Student: How does a binder grip a surface crowded with carboxylates and exposed backbone, groups that water already satisfies? That is the problem posed by this site on 2-amino-4-hydroxy-6-hydroxymethyldihydropteridine diphosphokinase from Bacilli.

The target is: MTVRAFIGLGANIGDPVTQLEEALELLDKHADIDVVRVSSFYQTAPVGVLDQPDFTNACCEISTSLQPLDLLSFLQEVEQELGRIREKRWGPRTLDLDILLFGEENIKLESLIVPHPRMHERAFVIVPLAEIAPDIVVRDGKTAAEWKETLPDAGDITKRSPQDDIENE

The starting minibinder, 67 residues long, is: QFSPEERAERKRVFRRGAEVVRSISARRSAIATFEREFTLAEVEILHRKEPNLELYAELVRRLRARQ

Modelled complex:
């Protein structure tokens, strides 16, 4: 039996678009995971004067027969594997993979809380999620599209697609 | 909803498409490679999975025009 789940993806520093694409390929390679749909990649515009790492964020819908903790373990393996591919991991190259929603389940374990407890407050989660699943209920009976309308910083999120890295001729 | 064979084919197509995108930086060359090496059905799989990637949307349009 498969379950519809949503994964939040984030990467910063270096080539985050390539890291997210590699993560998506590793997810889809797993026999018990099908990547069903992938959002656009989004970039957060910095606010203020602080030097903060730029993040690229995306969301994907998967179909999986894995249990939630097994899925979490695999996401952690993907995070570690992409770090191991790059020799001399000195700098902060961060790949974050989060379980946002897992069917209609409410999971409250020490190691895993689903729905993700602050996803509804985060434009870098809600904007990509609403792009691919606007009608999915996130919290308090409200959909991703409805939460997007209430977030003050949703307009600070700009799309970045892999095509922006391929010169148009 | 897909049979095991269909799932395996869709995964192979996704991997093949990602390799072309990674290995070819010029849009014109990538389009020519896809037109040479992929069927319309295969590009439609890629487009459904990544609906906001304009490269695949363009390829679907180009390959349909050839029919």
């Amino acid at each position: 039996m498969t379950v519809r789940a949503f994964i939040g993806l984030g990467a910063n520093i270096g080539d985050p678009v390539t890291q997210l694409e590699e993560a998506l390929e590793l997810l889809d390679k797993h026999a018990d995971i099908d990547v069903v749909r992938v959002s656009s990649f989004y970039q957060t515009a910095p606010v203020g004067v602080l030097d903060q790492p730029d993040f690229t964020n995306a969301c994907c819908e998967i179909s999986t027969s894995l249990q939630p903790l097994d899925l979490l373990s695999f996401l952690q393996e993907v995070e570690q594997e992409l770090g191991r591919i790059r020799e001399k991991r000195w700098g902060p190259r961060t790949l974050d993979l989060d379980i946002l929603l897992f069917g209609e389940e409410n999971i409250k374990l020490e190691s895993l809380i689903v729905p993700h407890p602050r996803m509804h407050e985060r434009a870098f989660v809600i904007v990509p999620l609403a792009e691919i699943a606007p009608d999915i209920v996130v919290r308090d009976g409200k959909t991703a599209a409805e939460w997007k309308e209430t977030l003050p910083d949703a307009g600070d999120i700009t799309k970045r697609s892999p095509q922006d890295d391929i010169e148009n001729e | 909803q897909f049979s095991p064979e269909e799932r395996a084919e869709r995964k192979r197509v996704f991997r093949r498409g990602a390799e072309v995108v990674r290995s070819i930086s010029a849009r014109r060359s990538a389009i020519a490679t896809f037109e040479r090496e992929f069927t319309l059905a295969e590009v439609e799989i890629l487009h459904r999975k990544e609906p906001n990637l304009e490269l695949y949307a363009e390829l679907v349009r180009r390959l349909r025009a050839r029919q």

Tutor: Compare each variant with the parent, the best design so far. Every structure and binding effect here is computed rather than measured.

Student: Take binder mutations A26->L and R27->K. A26 grazes target I166, and R27 rests against it. Does the variant gain or lose affinity?

Tutor: It loses a great deal of predicted affinity. No reliable pose emerges, so contacts cannot assign the blame.

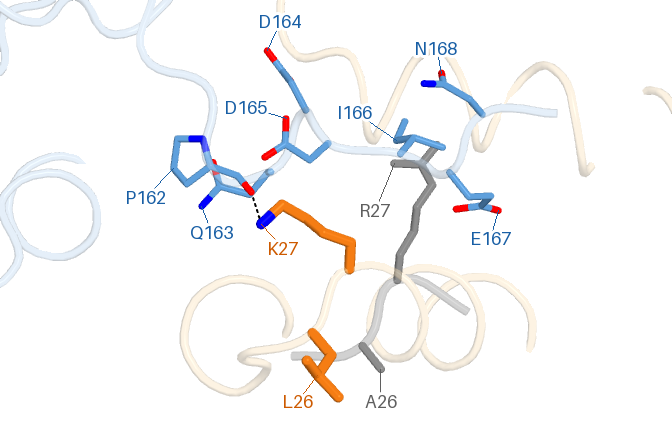
A26->L and R27->K beside target P162 to N168, with old side chains gray, new ones orange and target residues blue. Dashes in these pictures mark polar contacts in a single prediction; the text follows the consensus of the predictions, so the two can differ.

Student: R28 has no stable partner, while K49 in helix 3 pairs with target D28 and hydrogen-bonds to the target backbone at V35 and V38. Would you keep R28->Q with K49->A?

Tutor: Drop it; predicted binding suffers badly. The binder's placement becomes uncertain. Losing lysine's amine is the likelier cause, though neither mutation is isolated.

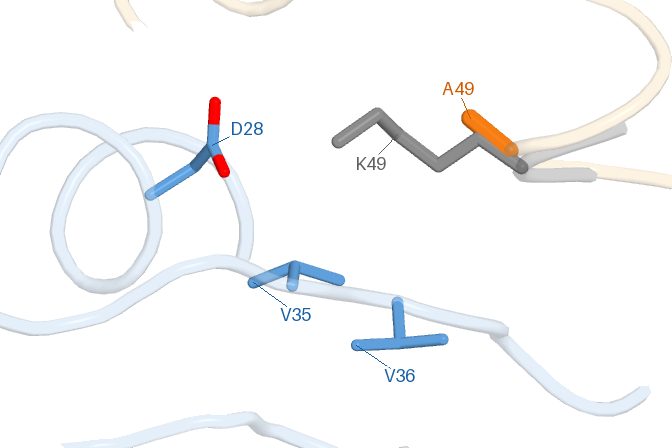
K49->A laid onto the parent's pose, near target D28, V35 and V36.

Student: R7 in helix 1 bonds to target D34 and the backbone of target A31; E54 brushes target Q163. Following R7->H and E54->T, how does binding compare?

Tutor: It is predicted to be worse, with no dependable pose. Histidine, shorter and mostly neutral, probably cannot replace arginine, although E54->T may contribute.

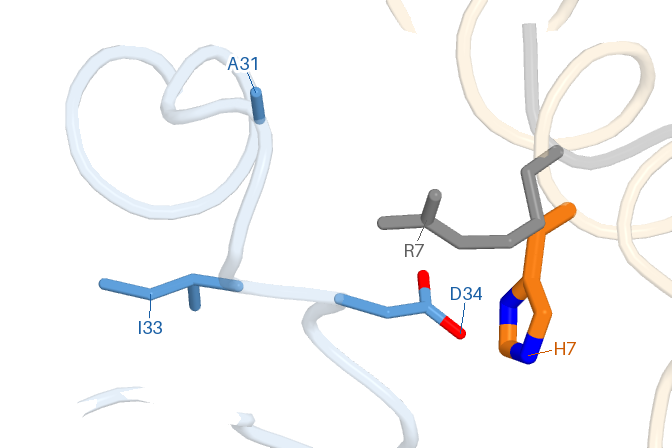
R7->H near target A31, I33 and D34.

Student: Does A26->K, in the loop grazing target I166, compromise binding?

Tutor: No, it is a predicted improvement and becomes the parent. K26 skims target Q163 and D164, while binder R22 gains contact with target T18 and E22. Positive charge plausibly suits this acidic stretch even without a fixed salt bridge.

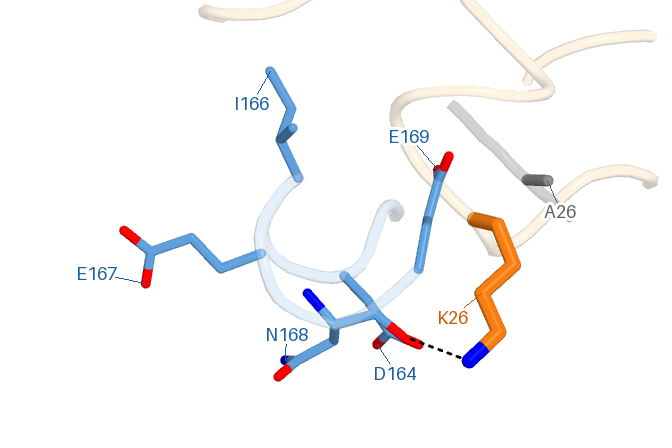
A26->K near target D164 and I166 to E169.

Student: A18 in helix 1 lies against target E25, and loop residue N52 hydrogen-bonds to target E131. Do A18->M and N52->G bring stronger binding?

Tutor: Yes, stronger binding is predicted, and both carry forward. M18 still meets target E25, while G52 only brushes target S40 and E131. Binder F14 trades target L24 for V35, and binder K11 loses its salt bridge to target D28. Methionine may cover more surface, or glycine may relax the loop; their effects are not separated.

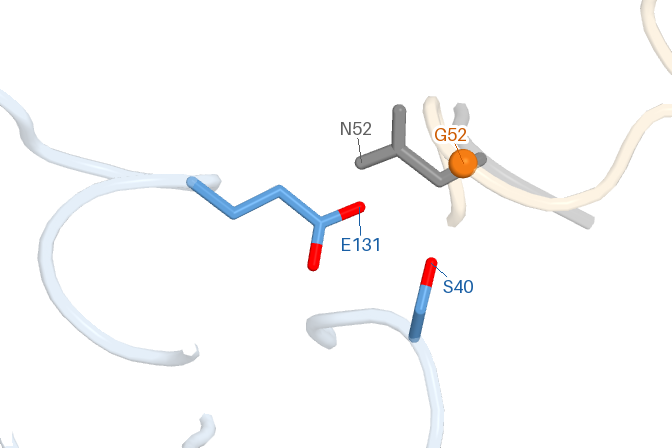
N52->G near target S40 and E131.

Student: F14 in helix 1 now sits against target D28 and V35. Does F14->Y gain or lose affinity?

Tutor: It loses predicted affinity. Y14 keeps target D28 but not V35, although binder K49 gains a salt bridge to that aspartate. The added hydroxyl may fit poorly beside the nonpolar valine.

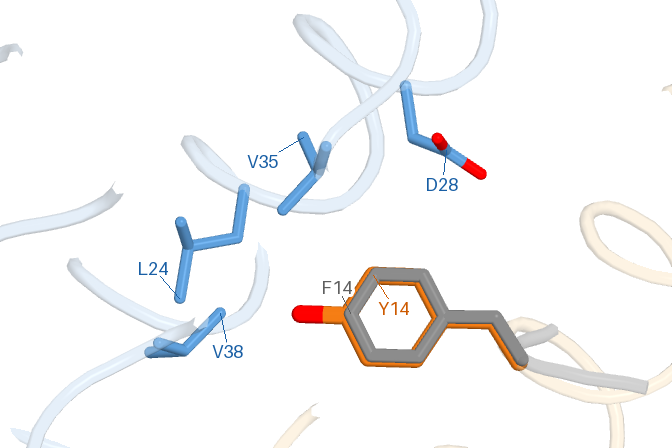
F14->Y among target L24, D28, V35 and V38.

Student: E9 in helix 1 has no lasting target contact, and R28 in helix 2 just reaches target E169. Would you keep E9->R with R28->K?

Tutor: Keep it; predicted binding improves, making this the parent. Neither new residue holds the target steadily, so contacts do not explain the gain. A more positive binder may be drawn to the acidic surface.

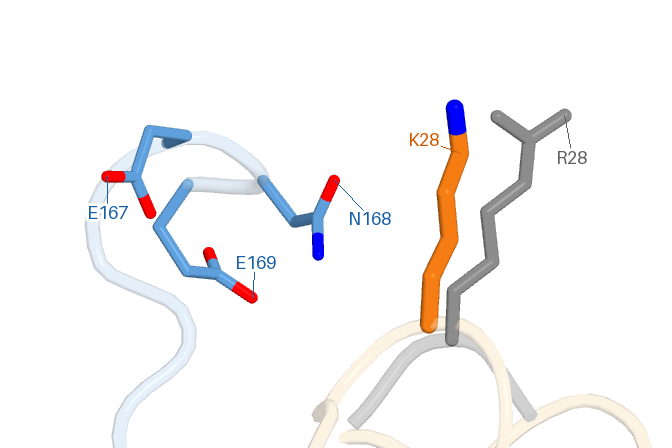
R28->K near target E167, N168 and E169.

Student: K49 bonds to the target backbone at V35 and V38, and G52 skims target S40 and E131. How does binding compare after K49->L and G52->T?

Tutor: It is predicted to be far worse. L49 leans on target V35 and V36 and keeps the main-chain bond to V38, while T52 hydrogen-bonds to target S40. Yet leucine has no amine to offer the V35 backbone, and threonine may strain the loop. Either could outweigh the added contacts.

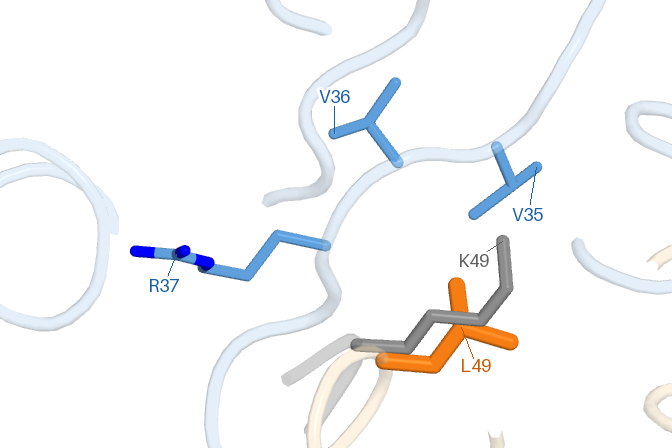
K49->L beside target V35, V36 and R37.

Student: R7 holds target A31 and D34, while loop residue S25 lightly meets target Q163 to D165. Do R7->A and S25->A compromise binding?

Tutor: Yes, severely, in the prediction. A7 loses both partners, and A25 only brushes target Q163. The missing salt bridge and backbone bond probably matter most, but S25->A may share the cost.

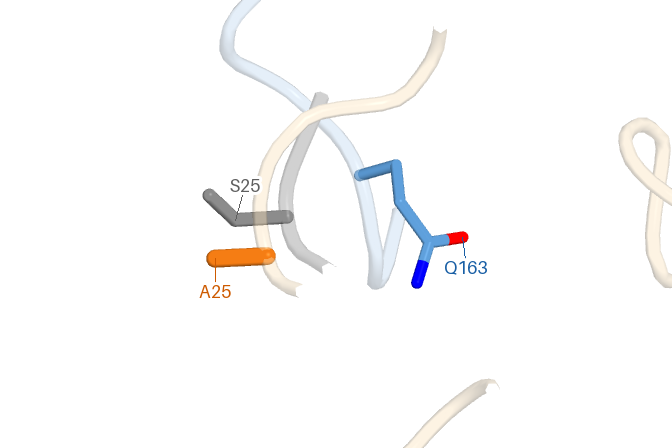
S25->A near target Q163.

Student: M18 rests on target E25, and A30 in helix 2 grazes target Q163. Do M18->S and A30->V strengthen binding?

Tutor: No, predicted binding weakens sharply. S18 still meets target E25 and V30 reaches target I166, but binder F14 and V21 lose their packing against target V35 and P162, respectively. Either mutation may shift how helix 1 sits.

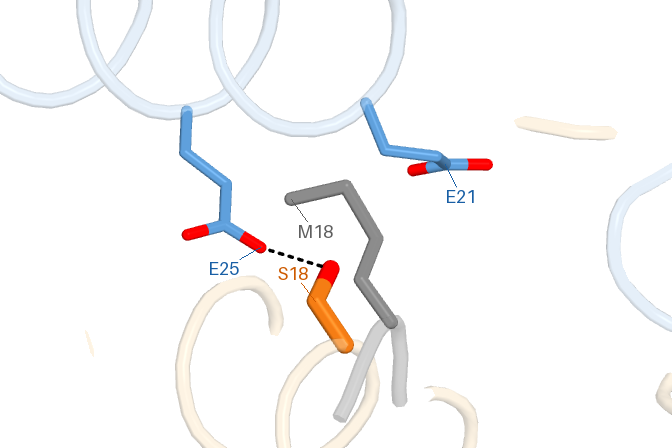
M18->S near target E21 and E25.

Student: R27 in helix 2 now only skims target Q163 and E169. Does R27->I gain or lose affinity?

Tutor: It loses heavily in predicted affinity. Yet I27 nestles against target I166 and N168 and forms a main-chain bond with target E167. Those contacts do not explain the loss; arginine's attraction to the acidic tail may be worth more than the packing.

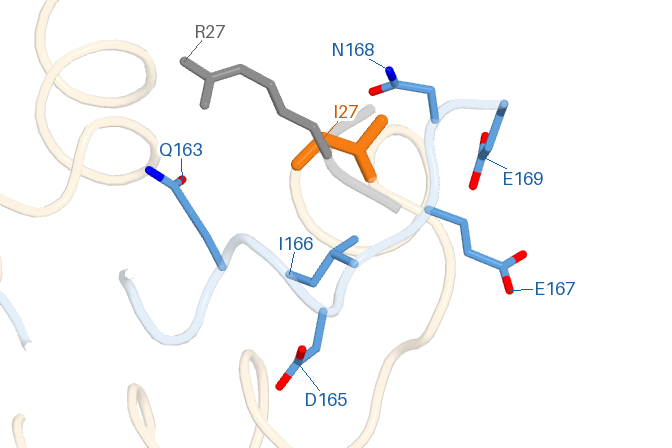
R27->I beside target Q163 and D165 to E169.

Student: K26 brushes target Q163 and D165, and K49 bonds to the target backbone at V35 and V38. Keep or drop K26->G with K49->R?

Tutor: Drop it; predicted binding suffers greatly. G26 grazes target I166 and E169. R49 pairs with target D28 and lies along V35 to R37, but loses the V35 hydrogen bond, and binder F14 loses its packing. Arginine may crowd the site, though removing K26 could also be costly.

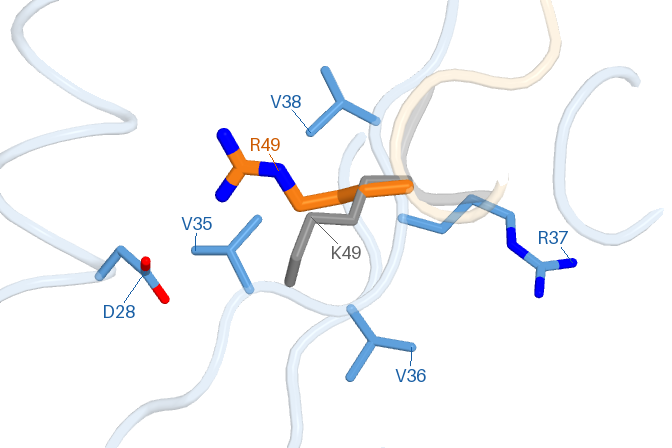
K49->R near target D28 and V35 to V38.

Student: Beside K49's bonds to that strand, loop residue P51 rests on target R37. How does the binder fare following K49->L and P51->Y?

Tutor: It is predicted to bind far worse, with no trustworthy pose. Every variant so far lacking K49 fares badly, which suggests lysine matters, but each carries a second mutation.

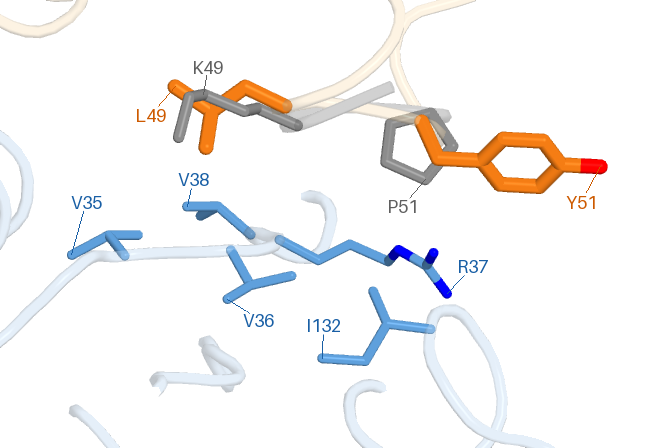
K49->L and P51->Y near target V35 to V38 and I132.

Student: K26 skims target Q163 and D165, and loop residue L53 presses against target P162. Do K26->R and L53->T compromise binding?

Tutor: Yes, modelled binding falls. R26 reaches target E169, but T53 has no stable partner. Since position 26 stays positive, the lost nonpolar contact with proline seems the likelier cause.

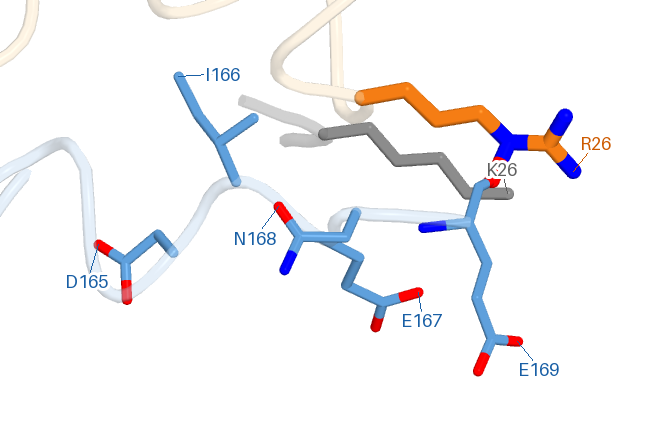
K26->R beside target D165 to E169.

Student: R22 in helix 1 forms salt bridges with target E21 and E25. Does R22->K bring stronger binding?

Tutor: No; predicted binding roughly matches the parent, which stays. K22 keeps the bridge to target E25 and lies against target E21, so either positive side chain seems adequate.

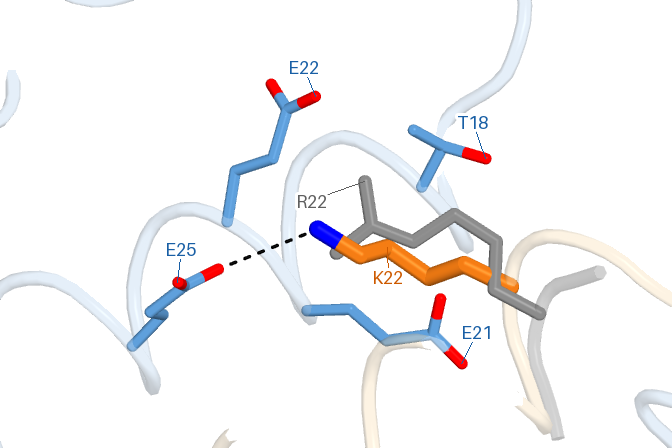
R22->K near target T18, E21, E22 and E25.

Student: With R7 engaging target D34 and the A31 backbone, does R7->K gain or lose affinity?

Tutor: It loses predicted affinity. K7 retains the salt bridge but not the backbone bond. Arginine's broad guanidinium group can apparently serve both partners, where lysine's amine serves only the aspartate.

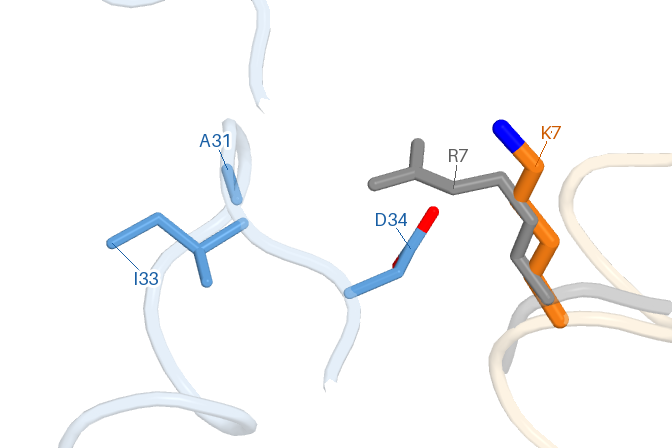
R7->K near target A31, I33 and D34.

Student: R27 grazes target Q163 and E169, and L55 in helix 4 also brushes that glutamine. Would you keep R27->E with L55->H?

Tutor: Drop it; expected binding is much poorer, and the pose is unresolved. Glutamate may be repelled by the target's acidic tail, though L55->H cannot be excluded.

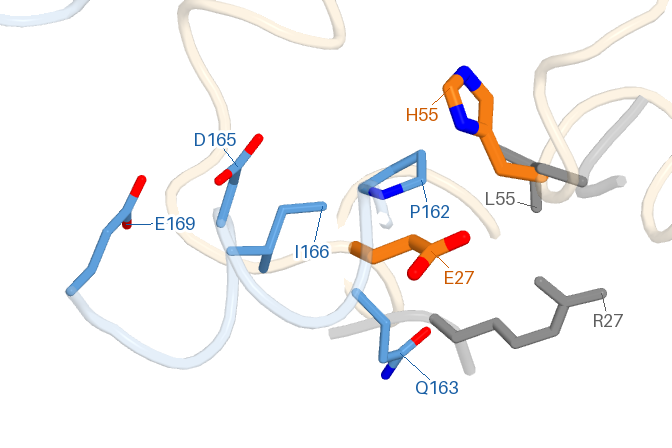
R27->E and L55->H near target P162, Q163, D165, I166 and E169.

Student: K11 in helix 1 bonds to the target backbone at D28, H30 and I33 and pairs with target D34. S25 skims target Q163 to D165. How does binding compare following K11->H and S25->L?

Tutor: It is predicted to be far worse, with no convincing placement. Histidine probably cannot reach into the cluster of carbonyls around lysine's amine, though the bulkier L25 might also interfere.

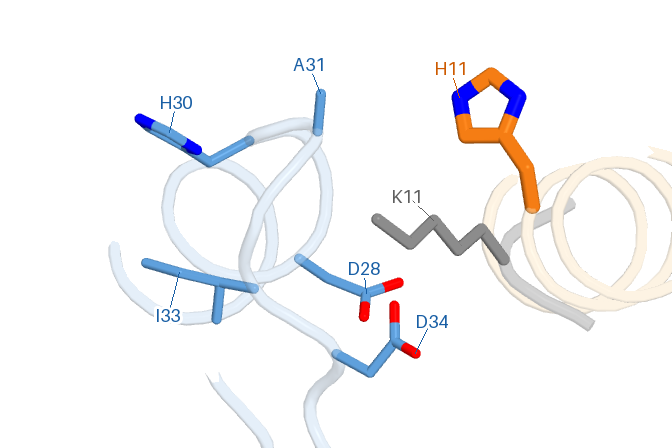
K11->H laid onto the parent's pose, near target D28, H30, A31, I33 and D34.

Student: Which design ranks highest overall?

Tutor: The one carrying E9->R, A18->M, A26->K, R28->K and N52->G, predicted to bind far better than the start, with a confidently modelled interface.

Its sequence is: QFSPEERARRKRVFRRGMEVVRSISKRKSAIATFEREFTLAEVEILHRKEPGLELYAELVRRLRARQ

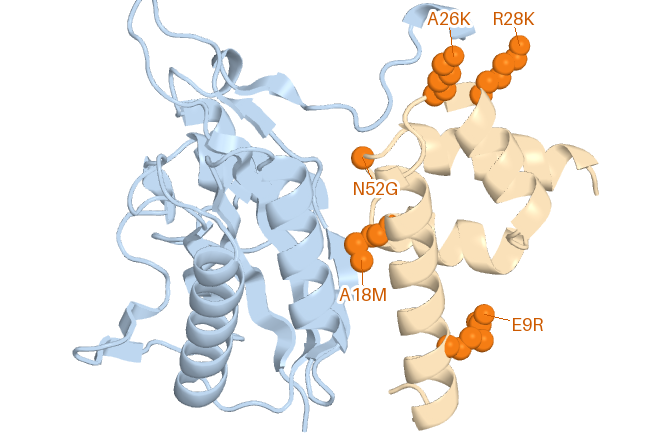
The final complex, with the target pale blue, the binder pale orange and side chains that differ from the start as orange spheres.

Student: What does this target want from a binder?

Tutor: The predictions favor positive side chains that also hydrogen-bond to exposed backbone: arginine at 7 for target A31 and D34, lysine at 11 for the target's D28 to D34 segment, and lysine at 49 for target V35. At binder position 22, facing target E21 and E25, arginine or lysine serves.

Around these, they favor nonpolar packing from binder F14, M18, V21, P51 and L53, with glycine at 52 and with K26 and R27 near the acidic tail, though several of these preferences rest only on paired mutations or modelled contacts. They disfavor tyrosine at 14, lysine at 7, and trading R27 or, probably, K49 for a nonpolar residue, even when that adds contacts.